User: A tyrosine on one loop of my target, a phage structural component from Gammaproteobacteria, meets both a strand and a helix of a 79-residue minibinder.

Target: MTEGDIIPLLKPVLPNKVFSYVVPQNKPVTAPWCVLSIYDIPSDVFSGQAETMTNIQIDVYANTVDEARIIRDGMRQAINVLNPTSITERQSYESDTKLFRATLECQVWQ

Starting binder: GEPLLVVKLKDVLKAIKKKIKAKVKFKGKEKTATVRAEKLFKNIYLVHIYVDGYRFRFPFDIKKPKSKRLEKFGIKVKN

Modelled complex:
Amino acid sequence: MTEGDIIPLLKPVLPNKVFSYVVPQNKPVTAPWCVLSIYDIPSDVFSGQAETMTNIQIDVYANTVDEARIIRDGMRQAINVLNPTSITERQSYESDTKLFRATLECQVWQ
Amino acid sequence: GEPLLVVKLKDVLKAIKKKIKAKVKFKGKEKTATVRAEKLFKNIYLVHIYVDGYRFRFPFDIKKPKSKRLEKFGIKVKN
């Protein structure tokens, strides 16, 4: 699974403010915004078929935790078509950006 | 194509312990960046690089430093 499979699902939730790995600074992107991070989880798979588990992390940044949570709920609904598993959600304050962060993490098997 | 960001593996490894300043190549030019990392899973870290007003945030497996996924986004971690 790639970023190109996921980003189109997220864009309608927060148009023009969904990024993969890089947030441009030519003109500071104002909150709220969303960052997608994905990686493949190494597995001790002995299943007879090659299967890949992709970990999906979606971070929504906002000026309040409630705004971040609302947008993250929209992101969670948007990715349901991917049949995600092991869904976890957490909130934090990120001192580097001075914003609240609502994190959604899940796994998708291929 | 030319990578947007090149960072040395040794600097990523140092950044696991504490936030550091390091030289990176950004848009083909050497720049000083702030580098930090937070653990995600086993050998996989979320690497944060702040350089020239850009925020990079990417997952990175320190045992598999070559990543075709990151290279598609112009991010290269080299020896």

How do they fit together?

Model: Every structure and outcome here is a computed prediction, plausible but unverified by measurement. That tyrosine is the target's Tyr21. The binder's fifth strand makes backbone hydrogen bonds with it and with target Val23, while binder Phe58, Pro59 and Phe73 gather around it.

User: Binder Tyr54, on that strand, rests against target Pro24 and hydrogen-bonds to Asn26. Does Tyr54Arg improve recognition of the target?

Model: No, predicted recognition worsens, so the starting design remains the incumbent, the best so far. The variant cannot be placed reliably, which leaves no contacts to explain the loss.

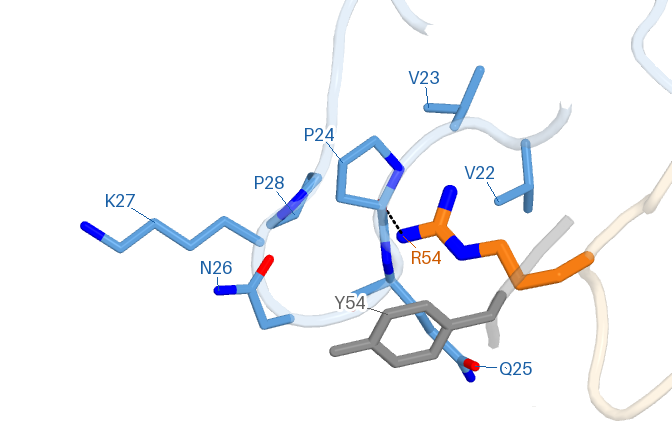
Tyr54Arg near target Pro24 and Asn26, with the old side chain gray, the new one orange and target residues blue. Each close-up shows one of several predicted models, with close polar atoms joined by dashes; some don't hold up in repeat predictions, and the text doesn't count them.

User: Binder Arg55 pairs its backbone with target Val23 and leans on Gln25. Would you expect Arg55Lys to help engagement?

Model: No, predicted engagement seems unaffected, and the incumbent stays. Lysine keeps the pairing, touches target Trp33 and Thr97, and forms a salt bridge with Glu94, apparently an even trade.

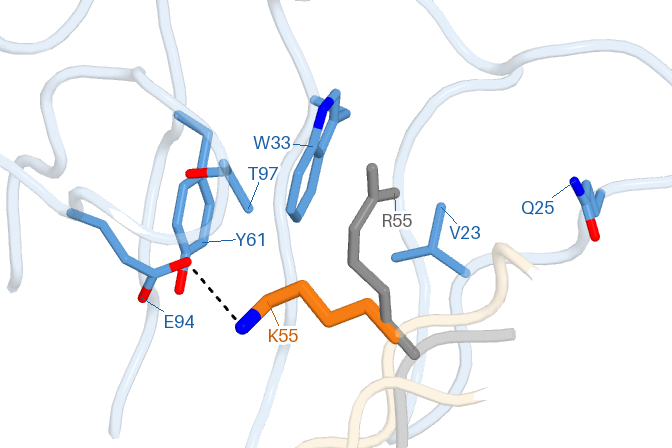
Arg55Lys among target Gln25, Trp33, Glu94 and Thr97.

User: Give a verdict on Arg55Gln, replacing the same arginine: tighter, looser or the same?

Model: Tighter, as modelled, and it becomes the incumbent. Glutamine keeps the backbone pairing and hydrogen-bonds to target Glu94, although binder Tyr50 loses its hydrogen bond to target Asp96. Since lysine brings no gain, this spot may prefer a neutral side chain.

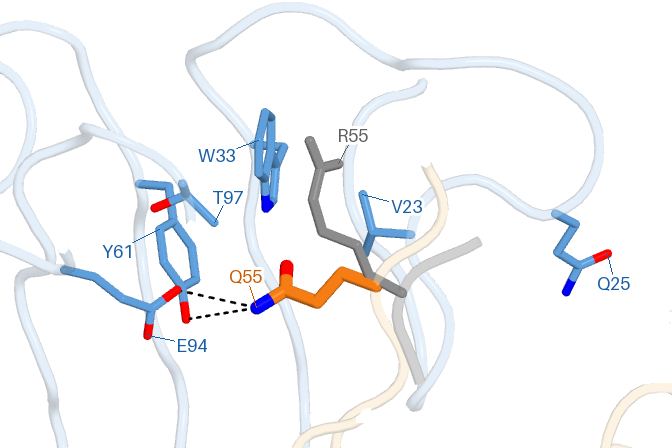
Arg55Gln with target Val23 and Glu94.

User: Besides Gln55's bonds to target Val23 and Glu94, binder Arg57 pairs with target Tyr21, salt-bridges Asp59 and hydrogen-bonds to Tyr61, close to Arg101. Do Gln55Phe and Arg57Asn together improve recognition?

Model: Yes, computed recognition improves, and both carry forward. The backbone pairings persist, Phe55 lies against target Trp33 and Tyr61, and Asn57 touches target Val35 and hydrogen-bonds to Ser37. Aromatic packing and less repulsion from target Arg101 could each contribute, but their effects cannot be separated.

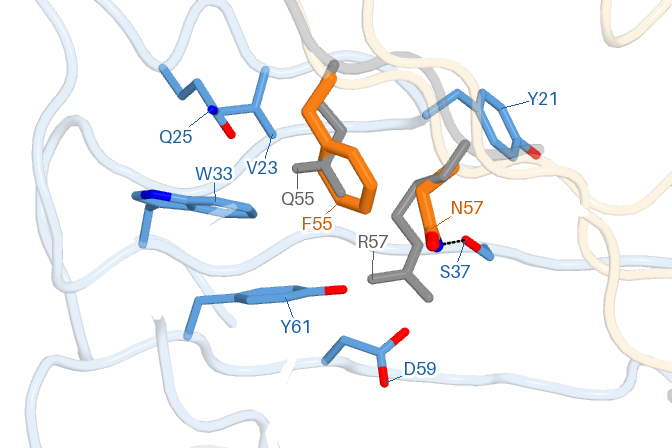
Gln55Phe and Arg57Asn facing target Trp33, Ser37, Asp59 and Tyr61.

User: In this incumbent, binder Tyr54 still rests on target Pro24. Would Tyr54Arg help engagement now?

Model: No, it is expected to hinder engagement greatly and is dropped. Arginine runs along the target from Val22 to Gln25 and bonds to Val23's backbone, while binder Pro59 leaves target Ile38. The added contacts seem a poor substitute for a ring against proline.

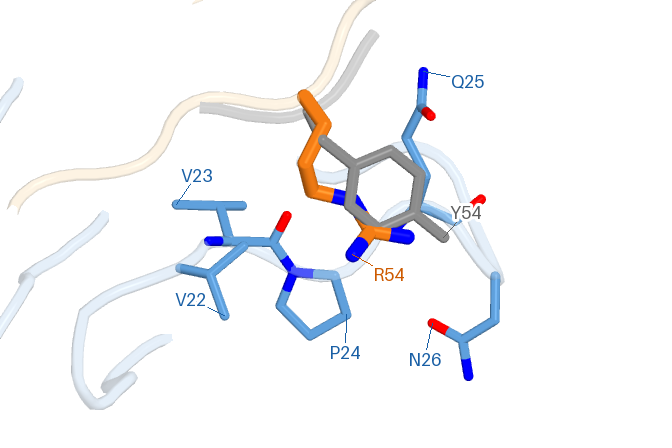
Tyr54Arg along the target loop from Val22 to Asn26.

User: Binder Ile44, on the fourth strand, touches target Tyr39. Binder Arg69, on the second helix, salt-bridges target Glu3 and Asp40, bonds to Met1's backbone and contacts Tyr21 and Ile38. What is the verdict on Ile44Val with Arg69Asp?

Model: Far looser in the prediction, so neither is kept. No dependable bound arrangement emerges. Aspartate would plausibly repel the two target acids, though the smaller valine may also cost something.

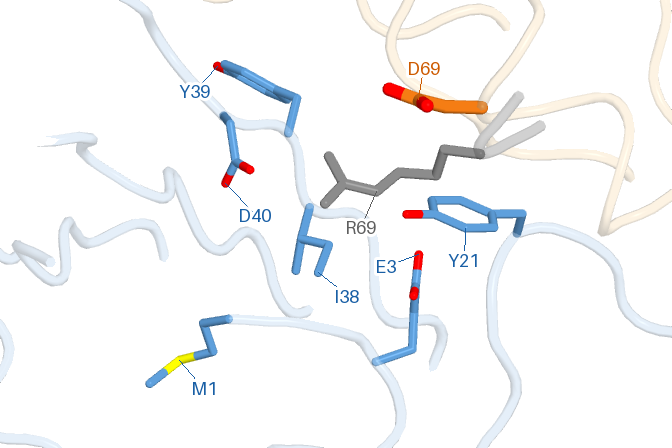
Arg69Asp near target Met1, Glu3 and Asp40.

User: Binder Tyr50, on the fourth strand, only grazes target Gln25 and Asp96. Does Tyr50Ala improve recognition?

Model: No, modelled recognition worsens, and the incumbent stands. Alanine just brushes target Asp96, and binder Phe55 loses contact with target Tyr61. Some bulk here may support the neighboring strand's packing.

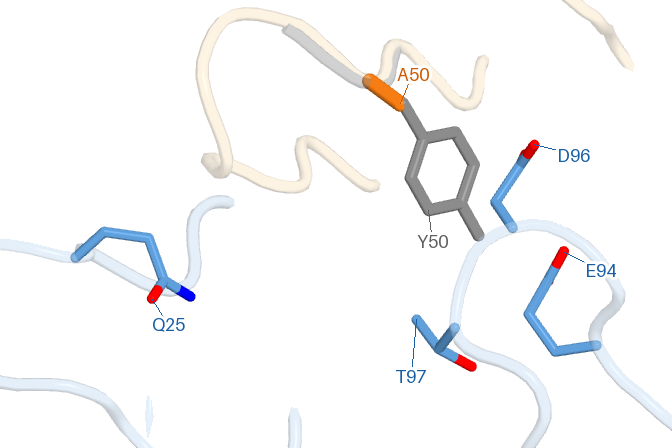
Tyr50Ala beside target Gln25 and Asp96.

User: Binder Leu40, on the third strand, touches target Tyr39, and binder Pro59 nestles among target Tyr21, Ser37, Ile38 and Tyr39. Would you expect Leu40Ile with Pro59Thr to help?

Model: No, the pair is predicted to hinder engagement severely and is discarded. Ile40 makes only glancing contacts, Thr59 retains just target Ser37 and Tyr39, and binder Phe41 comes away from target Tyr39 and Ile41. This hydrophobic patch probably demands a close fit, but either edit could be responsible.

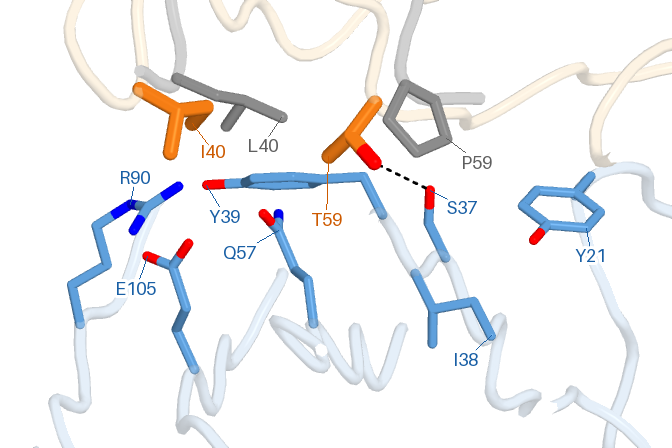
Leu40Ile and Pro59Thr around target Tyr21, Ser37 and Tyr39.

User: Back to binder Tyr50 and its faint contact with target Gln25 and Asp96. Is Tyr50Leu tighter, looser or the same?

Model: Tighter by prediction, making it the incumbent. Leucine settles against target Asp96, although binder Glu38 now sits near the like-charged target Glu94. Leucine may fit better than tyrosine while supplying bulk that alanine lacks.

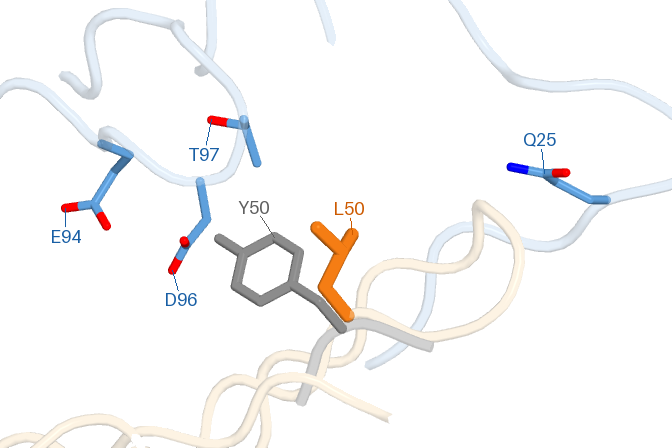
Tyr50Leu near target Glu94, Asp96 and Thr97.

User: Binder Leu46, also on the fourth strand, skims target Ser37, Gln57, Asp59 and Arg101. Does Leu46Arg improve recognition?

Model: No, computed recognition worsens, so leucine stays. Arginine gains a salt bridge to target Asp59 but approaches Arg90 and Arg101, and binder Glu38 loses its bridge to target Arg90. Repulsion probably outweighs the new attraction.

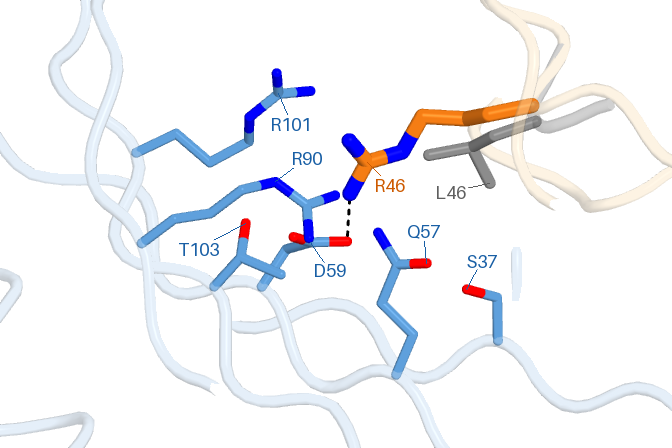
Leu46Arg among target Asp59, Arg90 and Arg101.

User: Binder Phe73, on the second helix, lies against target Glu3, Ser20 and Tyr21. Would Phe73Asp help engagement?

Model: No, predicted engagement falls sharply, and the incumbent holds. The variant's placement is uncertain, but it would presumably lose aromatic packing and bring a negative charge beside target Glu3.

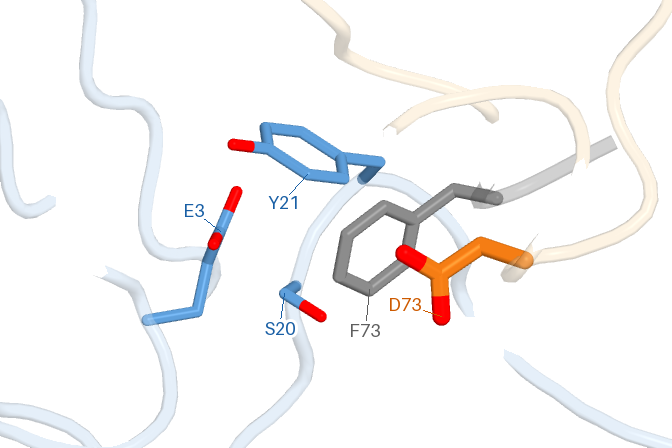
Phe73Asp beside target Glu3, Ser20 and Tyr21.

User: Binder Arg69 still bridges target Glu3 and Asp40. What is your verdict on Arg69Ala alone?

Model: Far looser, as computed, so arginine remains. Alanine has no lasting contact with the target, and packing elsewhere slips, including binder Pro59 on target Ser37. This single edit suggests that arginine anchors the helix at the acidic patch.

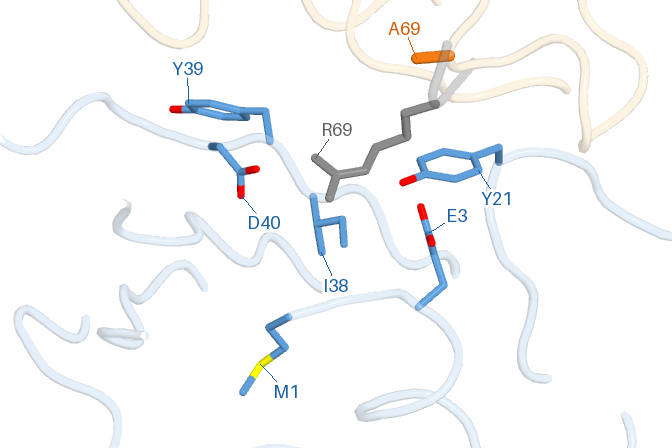
Arg69Ala with target Glu3, Tyr21, Ile38 and Asp40.

User: Binder Tyr54 again, resting on target Pro24: does Tyr54Leu improve recognition?

Model: No, predicted recognition is much worse, and tyrosine stays. Leucine still touches target Pro24, while binder Pro59 loses target Ile38. Those contacts hardly explain so large a drop, but the leucine and arginine variants together suggest that tyrosine's flat ring matters.

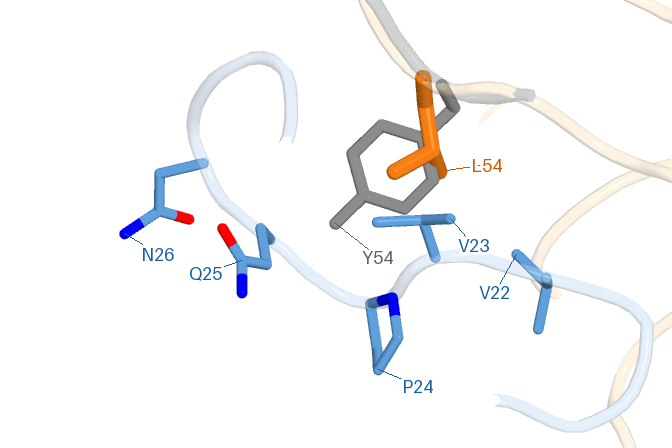
Tyr54Leu next to target Val22 and Pro24.

User: Binder Phe56 sits against target Val22 from the fifth strand. Would you expect Phe56Leu to help when combined with Arg69Ala, at the arginine bridging target Glu3 and Asp40?

Model: No, modelled engagement is far poorer, and both are left behind. The binder finds no reliable position. Arg69Ala is very costly alone, so this says little about Phe56Leu.

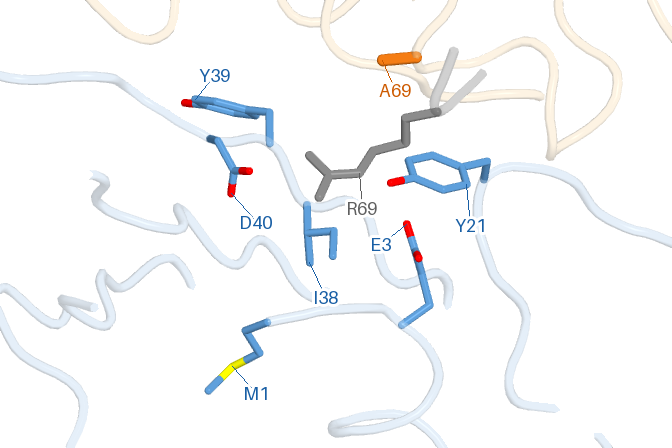
Arg69Ala near target Met1, Glu3 and Asp40.

User: Binder Asn57 pairs with target Tyr21, touches Val35 and now hydrogen-bonds to Ser37 and Asp59. Tighter, looser or the same with Asn57Gln?

Model: Tighter, the prediction says, and it becomes the incumbent. Glutamine keeps those partners, giving up a backbone bond to target Ser37 but adding a hydrogen bond to Tyr61. Its extra carbon probably provides reach without bringing arginine's charge near target Arg101.

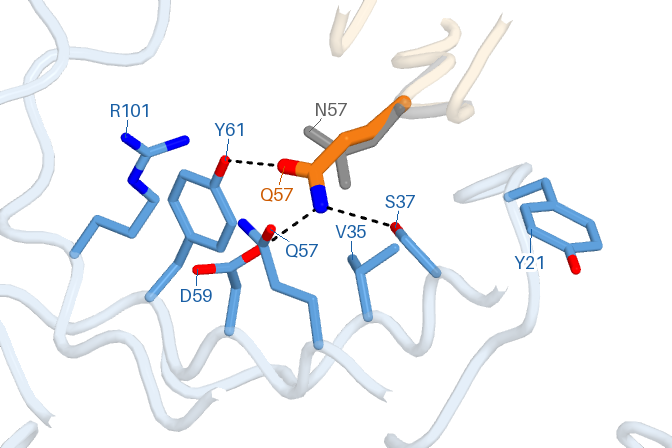
Asn57Gln among target Val35, Ser37, Asp59 and Tyr61.

User: Binder Glu38, on the third strand, salt-bridges target Arg101 but lies near Glu94. Binder Asp52, in a loop, has no consistent partner. Do Glu38Ser and Asp52Ala improve recognition?

Model: No, predicted recognition is about the same, so neither is adopted. Ser38 falls out of contact, Ala52 makes a backbone hydrogen bond to target Gln25, and binder Ile75 meets target Val22. Losing an attraction along with a repulsion may roughly balance out.

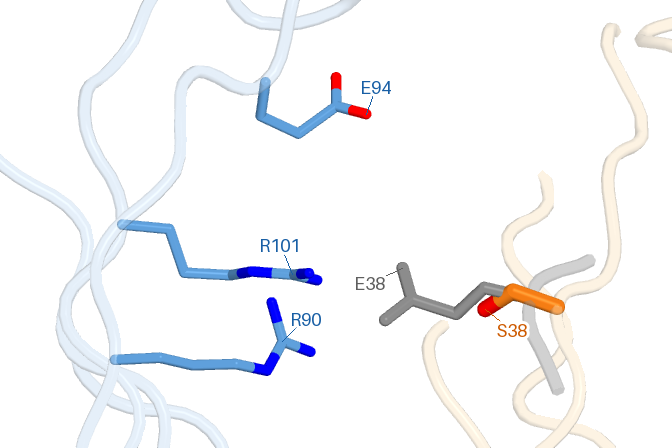
Glu38Ser near target Arg90, Glu94 and Arg101.

User: Which design is best overall?

Model: The one carrying Tyr50Leu, Arg55Phe and Arg57Gln relative to the start. It is predicted to bind far better than the starting binder, with a confidently modelled interface.

Final binder: GEPLLVVKLKDVLKAIKKKIKAKVKFKGKEKTATVRAEKLFKNIYLVHILVDGYFFQFPFDIKKPKSKRLEKFGIKVKN

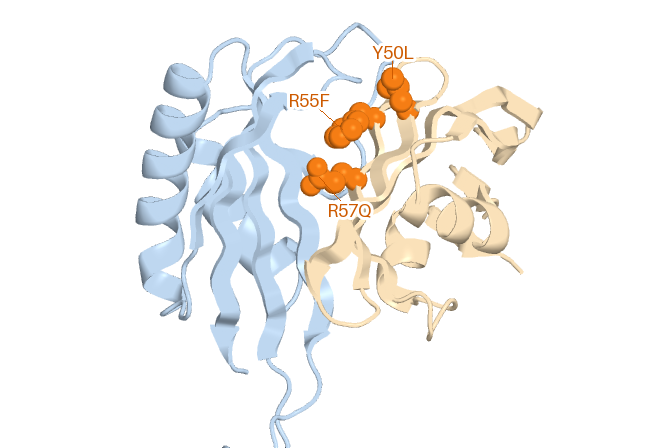
The final complex, with the target pale blue, the binder pale orange and side chains that differ from the start as orange spheres.

User: What does this target want from a binder?

Model: The predictions favor a strand paired with the backbone of target Tyr21 and Val23. Along it, they favor binder Tyr54 against target Pro24, a neutral residue at 55, and glutamine at 57 reaching target Ser37, Asp59 and Tyr61. Phenylalanine serves at 55, though its own contribution is never isolated. Nearby, binder position 50 does better with leucine than with tyrosine or alanine.

On the helix, they favor binder Arg69 between target Glu3 and Asp40, and binder Phe73 against target Tyr21. Binder Leu40 and Pro59, examined only together, appear worth preserving around target Tyr39.

They disfavor trading away the rings at binder positions 54 and 73, removing Arg69, and placing a positive charge at binder position 46 beside target Arg90 and Arg101, even when it offers a salt bridge.